Student: The target is glutaredoxin from Ignavibacteria bacterium: MSKEIILYTTASCGNCKIAKMILDQYNLPYIEKRVDENEEIASEFEQVTNGQKYVPTIVVNNNVYVNIKPHELLELAKILKSK

The starting antibody Fv, numbered sequentially along each chain, is: VH: EVQLQQSGPELVKPGASVKMSCKASGYDFTSHEMHWVKQKPGQGLEWIGYIDTFSGNAKYNEKFKGKATLTSDKSSSTAYMELSSLASEDSAVYYCARGSNNSVFDYWGQGTLVTVSA VL: NIMMTQSPSSLAVSAGEKVTMSCKSSQSLDLGGIPYTDLAWYQQKPGQSPKLLIYWASNRHSGVPDRFTGSGSGTDFTLTISSVQAEDLAVYYCHQDQYIPTFGGGTKLEIK

Here is the predicted structure of the unmutated complex.
């Protein structure tokens, strides 16, 4: 079952770089959306997060994880992969 | 330049409450968590909690639940901490510190000294 | 909660000497196979607030002199000052921020 993972990031975000590494390590495909490069993506991000402007933010299975920390994402990735 | 300016020292009596402030400048206040840290004289650092500066939702160290209340005001870029039912063990310097996207506290306020006098 | 234990609690050295200090965590701060270790070092000079020195165990924060080096992984970490300067008089704290942020007890560095 192919579930879409969306990752909202900026270029200067260290934890965003780590988030991409975690998703890659678990072979979890994702769409990166750069909120610092595209006004339409920035507007989408604001709506998805209900105005919270923290990155990284990951959306998977209609759940929104704002400001997900590397340890938290690692645990989530394990859960998603074990399905 | 990122700056966190804290309110001045407080001398209070046991049983009273105190509310201190941390005014942020030089960045988007709502893009970073604000953390609070306690340091008793001559002692180490103890994490109190943080506030999500956009939503106003706070998370606390269990040790400080009921003791500390964290709030923020987006319009003035100011975070607040109120300490209630003050006792001698609450005498300390209290710091605000900005959470970074690298899981560290990259900027700190100058601290607010609270002295609880018997 | 992750306990952070620092040693020694204090030490004194002459300017120009090399200093090492240790931080030990009660569980691994590594992130299995990912180049990320949730360990930071802060410097607190007398009468001042803490200042970030090192993040992710070994990365110097902007403006931190090259003489400061962080190293280690897993549960064992070291902060090294290759040639101590007078202005390095401080207490040094290690810190982790996985679930509940915790700090080590500090290492006080004095300059003879």
């Amino acid at each position: 079952m192919s579930k879409e993972i969306i990752l909202y990031t900026t270029a200067s975000c260290g934890n965003c770089k780590i988030a991409k590494m975690i998703l890659d390590q678990y072979n979890l495909p994702y769409i990166e959306k750069r909120v610092d490069e595209n006004e339409e993506i920035a507007s989408e991000f604001e709506q998805v997060t209900n105005g919270q402007k923290y990155v990284p933010t990951i959306v998977v299975n209609n759940n929104v994880y704002v400001n997900i920390k590397p340890h938290e994402l690692l645990e989530l990735a394990k859960i998603l992969k074990s399905k | 330049e990122v700056q966190l300016q804290q309110s001045g020292p407080e001398l209070v009596k046991p049983g009273a409450s105190v509310k201190m402030s941390c005014k942020a400048s030089g960045y988007d206040f709502t893009s970073h968590e604000m953390h609070w840290v306690k340091q008793k004289p001559g002692q180490g650092l103890e994490w109190i909690g943080y506030i999500d500066t956009f939503s106003g939702n706070a998370k606390y160290n269990e040790k400080f639940k009921g003791k500390a209340t964290l709030t923020s005001d987006k319009s003035s870029s100011t975070a607040y901490m109120e300490l209630s039912s003050l006792a001698s063990e609450d005498s300390a310097v209290y710091y605000c510190a900005r959470g970074s996207n690298n899981s560290v506290f990259d900027y700190w306020g100058q601290g607010t000294l609270v002295t609880v006098s018997a | 909660n992750i306990m952070m234990t620092q040693s020694p609690s204090s030490l004194a050295v002459s300017a120009g000497e090399k200093v090492t200090m240790s931080c030990k965590s009660s569980q691994s701060l590594d992130l299995g196979g990912i180049p990320y270790t949730d360990l930071a070092w802060y410097q607190q000079k007398p009468g001042q607030s803490p200042k970030l020195l090192i993040y992710w165990a070994s990365n110097r924060h902007s403006g931190v002199p090259d003489r400061f080096t962080g190293s280690g992984s897993g549960t064992d970490f070291t902060l090294t000052i290759s040639s101590v300067q007078a202005e390095d008089l401080a207490v040094y704290y290690c810190h982790q921020d996985q679930y509940i942020p915790t700090f080590g007890g500090g290492t006080k560095l004095e300059i003879k």

Every structure here, and every gain, loss or lack of effect, is a computed estimate rather than a measurement.

What does light Y36R do?

Tutor: It is predicted to be deleterious. In CDR-L1, the tyrosine rests against target I18 and P70. Arginine keeps only I18, and light L31 loses target L74. This nonpolar patch probably prefers a ring to a flexible, charged chain.

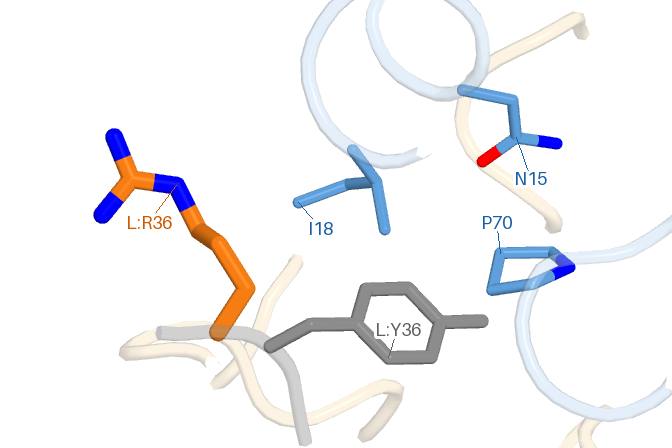
Light Y36R near target N15, I18 and P70, with the old side chain gray, the new one orange and target residues blue. The close-ups each come from a single predicted structure, whose polar contacts are dashed; the text counts only contacts that most of the models share.

Student: And light L31W, in the same loop?

Tutor: The mutant ranks worse. Leucine nestles among target I22, P70, H71 and L74, while tryptophan, perhaps too bulky, reaches only P70 and L74. Light G32 also loses its hydrogen bond to target Q25, and heavy T30 replaces heavy T53 in bonding to target Y54.

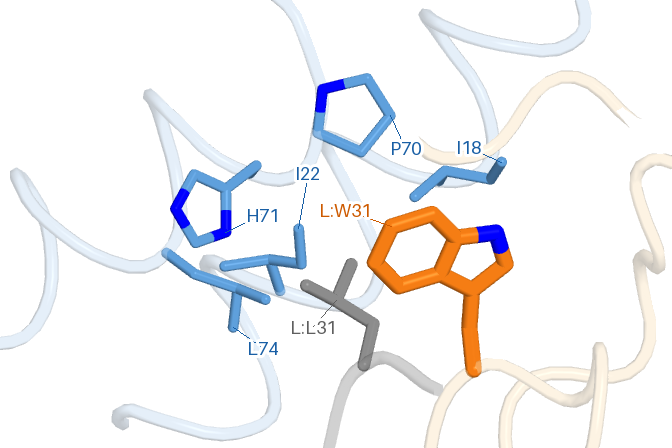
Light L31W with target I18, I22, P70, H71 and L74.

Student: What about light Y36F?

Tutor: This is predicted to be neutral. Phenylalanine covers target I18 and P70 as tyrosine does, suggesting that the ring matters and the hydroxyl is dispensable. Tyrosine stays.

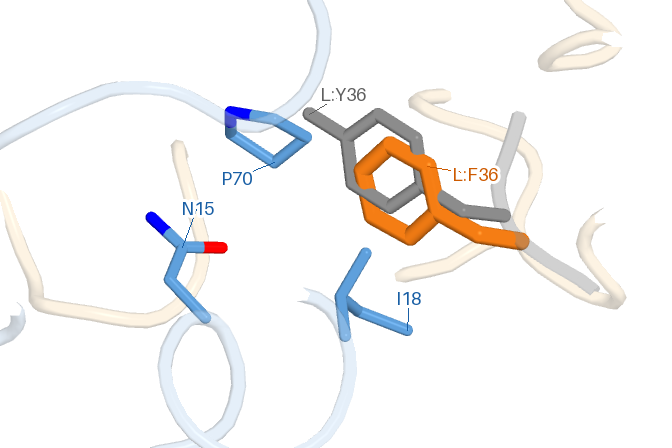
Light Y36F with target N15, I18 and P70.

Student: How does heavy S103R fare?

Tutor: It is predicted to bind more weakly. This CDR-H3 serine hydrogen-bonds to target N15. Arginine does too and adds contact with G14, but the pose shifts, probably to accommodate its length. Despite new contacts elsewhere, heavy E33 loses target N67 and K69, and heavy D52 loses its hydrogen bond to target Y54.

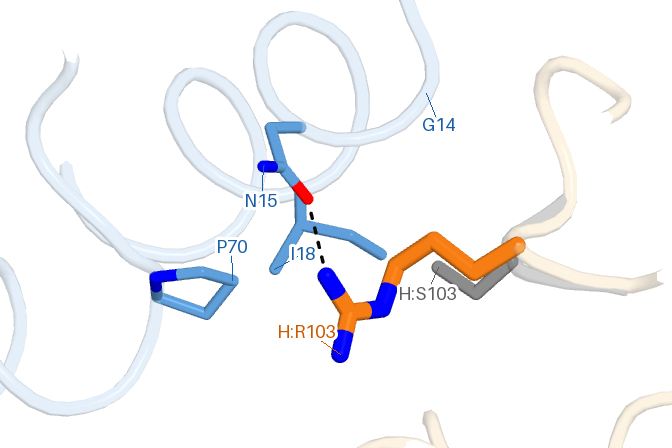
Heavy S103R with target G14, N15, I18 and P70, the old binder overlaid on the new pose.

Student: What happens with light I34R?

Tutor: It ranks far worse. The CDR-L1 isoleucine lies against target I18, M21, I22 and Q25, a largely hydrophobic helical face. With arginine the complex cannot be modelled reliably, so a poor fit for the charge is only a plausible explanation.

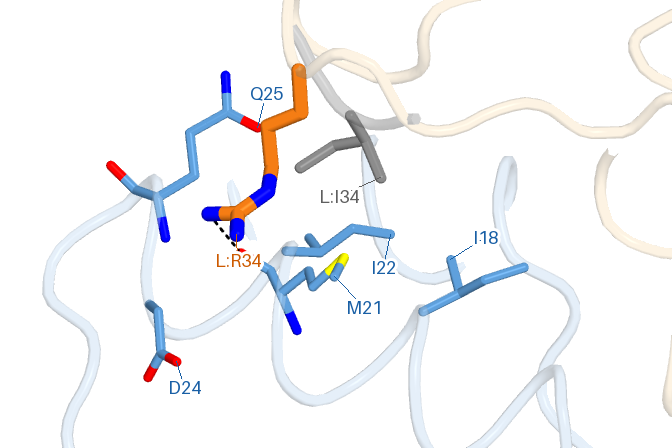
Light I34R with target I18, M21, I22, D24 and Q25.

Student: And light Y99D?

Tutor: The ranking is about unchanged, so it is not kept. The CDR-L3 tyrosine touches and hydrogen-bonds to target H71, whereas aspartate makes no lasting contact. That interaction apparently contributes little.

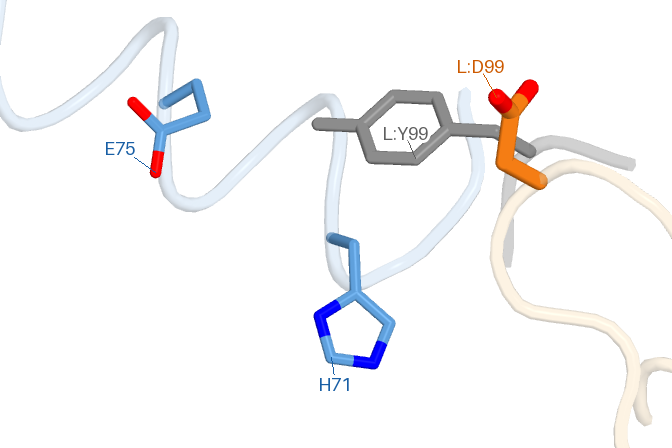
Light Y99D with target H71 and E75.

Student: What does heavy F54M do?

Tutor: It is predicted to be beneficial and becomes the running best. In CDR-H2, phenylalanine leans on target loop residues N50, G51 and Q52; methionine keeps G51 and Q52. Light Q98 gains a hydrogen bond to target H71, while light Y99 stops packing there and light G32 loses target Q25. A flexible side chain may suit this loop, though the contacts do not clearly explain the gain.

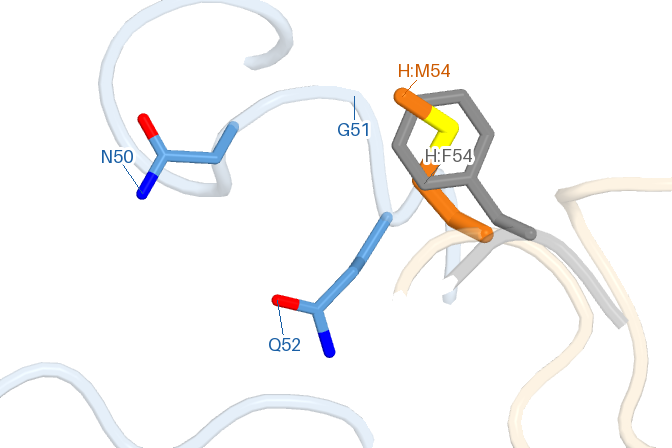
Heavy F54M with target N50, G51 and Q52.

Student: Suppose we add light D38N?

Tutor: The predicted effect is neutral, and it is left out. Neither residue at this CDR-L1 position steadily touches the target, so the charge seems unimportant. The hydrogen bond from light Q98 to target H71 merely switches to one involving backbone.

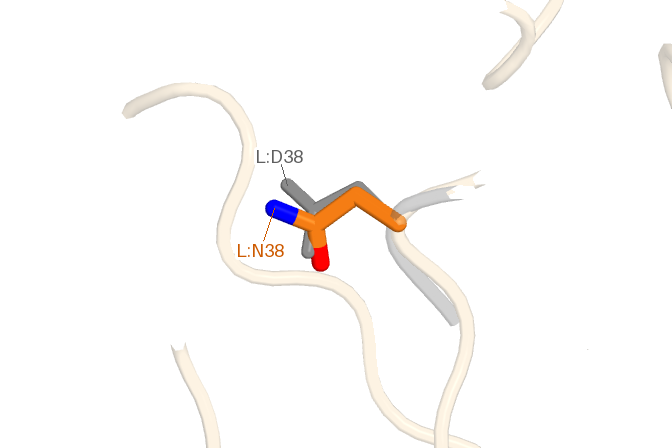
Light D38N, with no target residue close enough to draw.

Student: What about heavy S103D?

Tutor: It ranks worse than the running best. Aspartate retains the hydrogen bond to target N15 and even adds a salt bridge to K69. The contacts do not explain the decline, but stripping water from a charged group may cost more than the bridge returns.

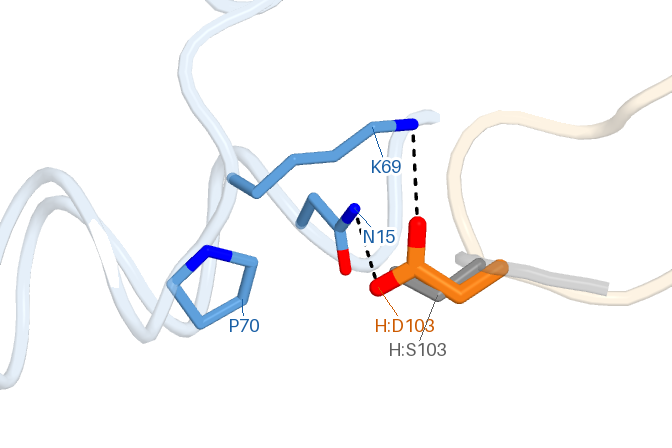
Heavy S103D with target N15, K69 and P70.

Student: And light D30R?

Tutor: Weaker binding is predicted. The CDR-L1 aspartate only grazes target H71, and arginine finds no regular partner. The harm may be indirect: light L31 loses target I22, light I34 loses target I18, and heavy D52 loses a hydrogen bond to target Q52.

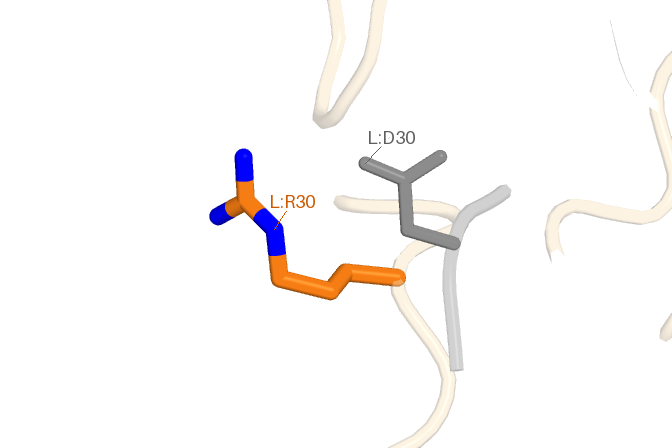
Light D30R, with no target residue close enough to draw.

Student: How does heavy D52N compare?

Tutor: It is predicted to bind more tightly and joins heavy F54M in the running best. The CDR-H2 aspartate touches and hydrogen-bonds to target Q52 and Y54. Asparagine keeps just the bond to Q52 and the packing against Y54. With no contact added, the benefit may come from burying a neutral amide instead of a charge.

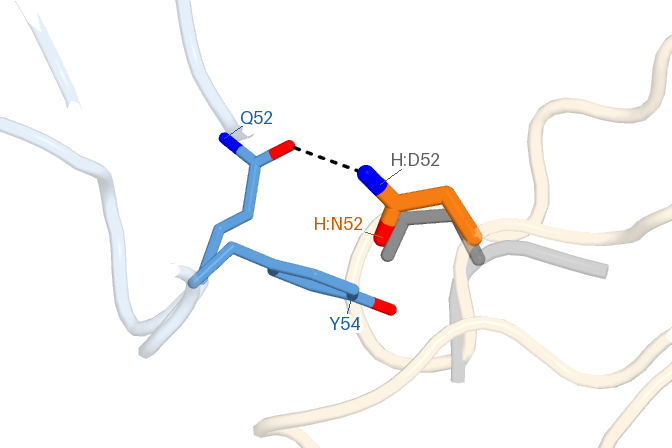
Heavy D52N with target Q52 and Y54.

Student: What about the same substitution in CDR-H1, heavy D28N?

Tutor: Here it is predicted to be deleterious. Aspartate forms a salt bridge with target K53, which asparagine only brushes. Heavy H32 gains a backbone hydrogen bond to target Y54, but this apparently cannot replace the charge pair.

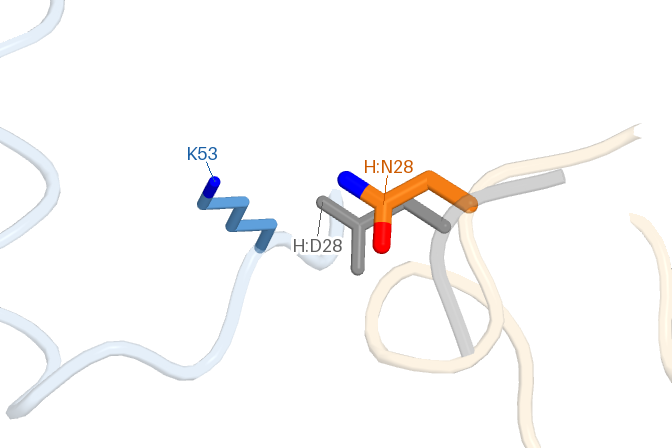
Heavy D28N with target K53.

Student: And heavy E33L?

Tutor: That mutant ranks worse. The CDR-H1 glutamate hydrogen-bonds to target N67 and forms a salt bridge with K69. Leucine can do neither and settles against target Y54, while heavy T30 and S31 lose target K53. Light D97 and Y99 pick up K69, and light D30 picks up target H71, seemingly without making up the loss.

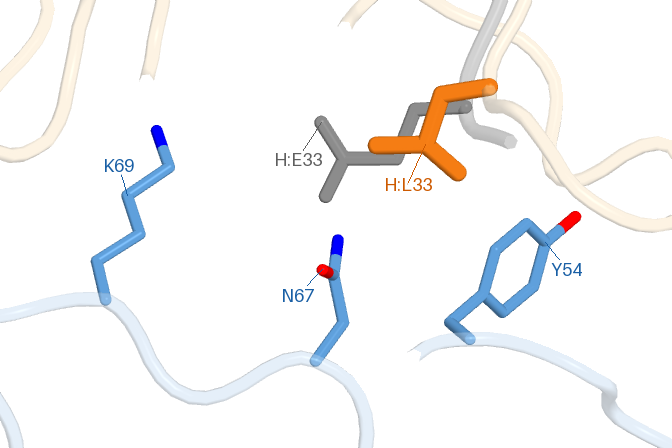
Heavy E33L with target Y54, N67 and K69.

Student: What does heavy S31D do?

Tutor: It is predicted to bind far more weakly. Like serine, aspartate touches target K53, but it forms no salt bridge. Heavy T30 loses its backbone hydrogen bond with K53, and the bridge to target K69 passes from heavy E33 to light D97. Another acid may unsettle the already acidic CDR-H1.

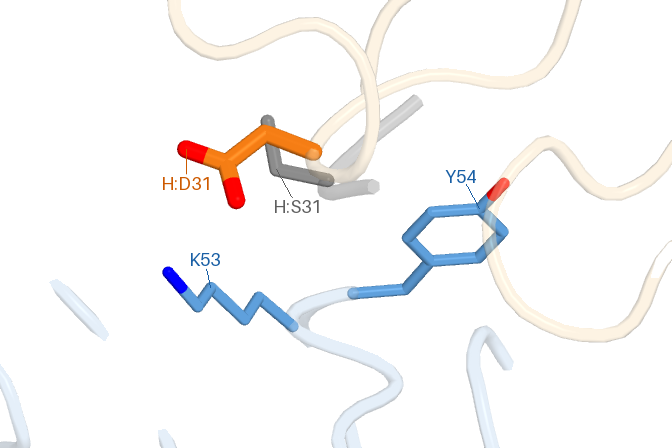
Heavy S31D with target K53 and Y54.

Student: How about heavy N52H?

Tutor: It ranks far worse, although histidine, like asparagine, hydrogen-bonds to target Q52 and lies against Y54. The contacts offer no explanation; the larger ring may fit awkwardly.

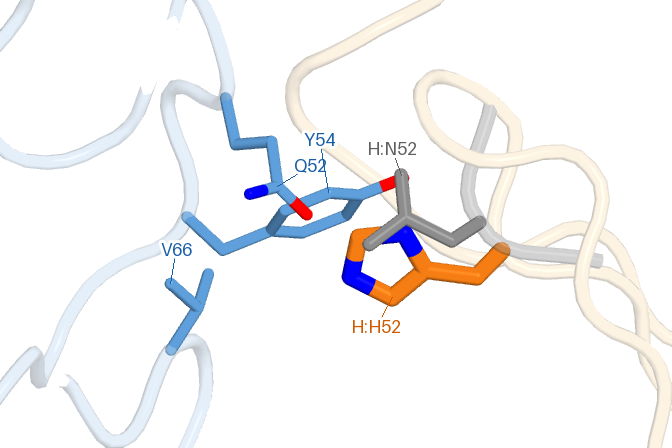
Heavy N52H with target Q52, Y54 and V66.

Student: And heavy N52V?

Tutor: Valine is predicted to be deleterious. It still meets target Y54 but cannot hydrogen-bond to Q52. Together, the substitutions here suggest a need for something small, polar and uncharged.

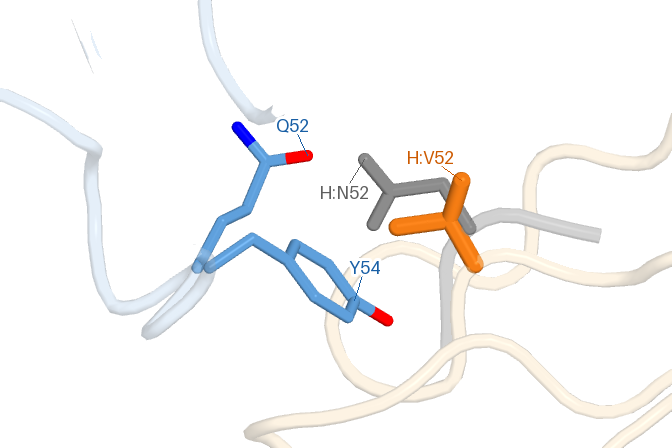
Heavy N52V with target Q52 and Y54.

Student: What happens with light I34L?

Tutor: It ranks about level with the running best, which keeps isoleucine. Leucine holds target M21 and I22 but gives up I18 and Q25, and light L31 loses I22. Hydrophobic character seems to matter more here than exact shape.

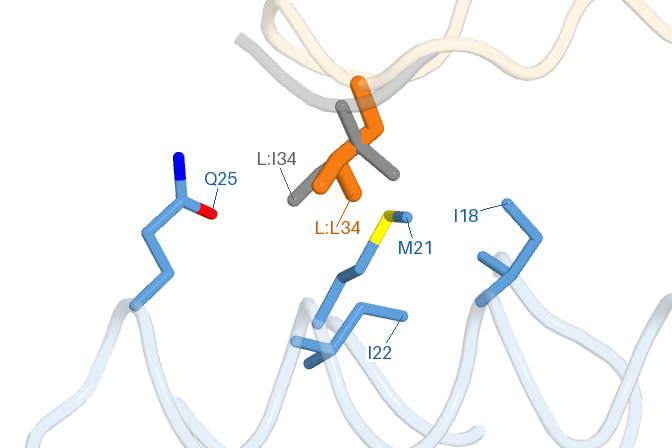
Light I34L with target I18, M21, I22 and Q25.

Student: And light L31F?

Tutor: This mutant is predicted to bind more weakly. Phenylalanine keeps target I22, P70 and H71 but misses L74, while heavy H32 gains a backbone hydrogen bond to target Y54. As with tryptophan, a flat ring seems to fit less well than leucine.

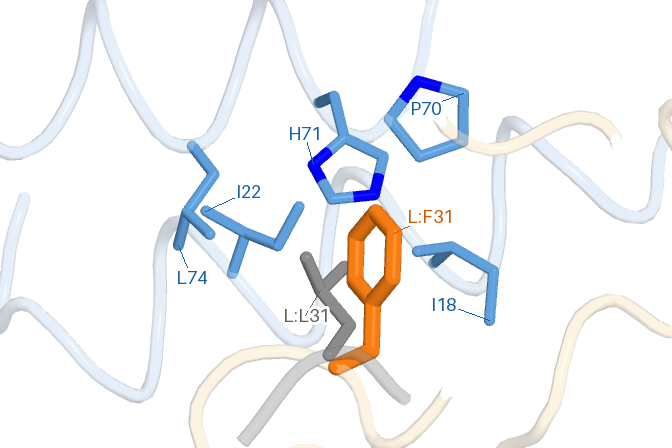
Light L31F with target I18, I22, P70, H71 and L74.

Student: Which design comes out best overall?

Tutor: Heavy F54M + heavy D52N ranks far better than the start, with a confidently predicted interface. Its sequence is: VH: EVQLQQSGPELVKPGASVKMSCKASGYDFTSHEMHWVKQKPGQGLEWIGYINTMSGNAKYNEKFKGKATLTSDKSSSTAYMELSSLASEDSAVYYCARGSNNSVFDYWGQGTLVTVSA VL: NIMMTQSPSSLAVSAGEKVTMSCKSSQSLDLGGIPYTDLAWYQQKPGQSPKLLIYWASNRHSGVPDRFTGSGSGTDFTLTISSVQAEDLAVYYCHQDQYIPTFGGGTKLEIK

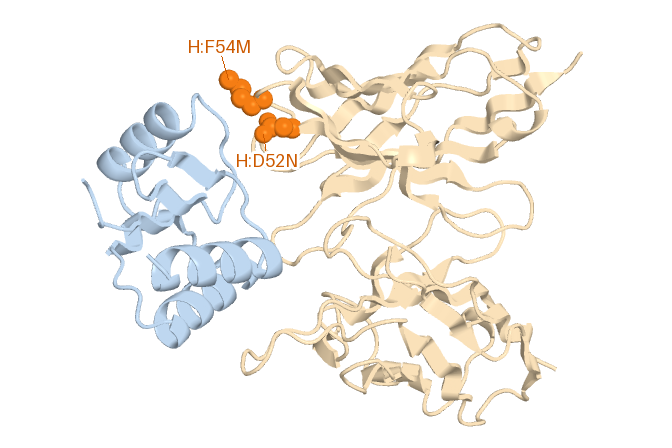
The whole final complex, with the target pale blue, the binder pale orange and side chains that differ from the start as orange spheres.

Student: So what does this target want from a binder?

Tutor: The predictions favor a hydrophobic CDR-L1 against the target's helices: leucine at light 31 for I22, P70, H71 and L74, isoleucine or leucine at light 34 for M21 and I22, and tyrosine or phenylalanine at light 36 for I18 and P70.

On the heavy chain, they favor acids at 28 and 33, paired with target K53 and K69. Small, uncharged polar residues suit heavy 31 by target K53, heavy 52 by Q52 and Y54, and heavy 103 by N15. Methionine is preferred at heavy 54, against target G51 and Q52.

They disfavor arginine at light 30, 34 or 36, aromatic rings at light 31, histidine or valine at heavy 52, and charge at heavy 31 or 103, even when it adds a salt bridge.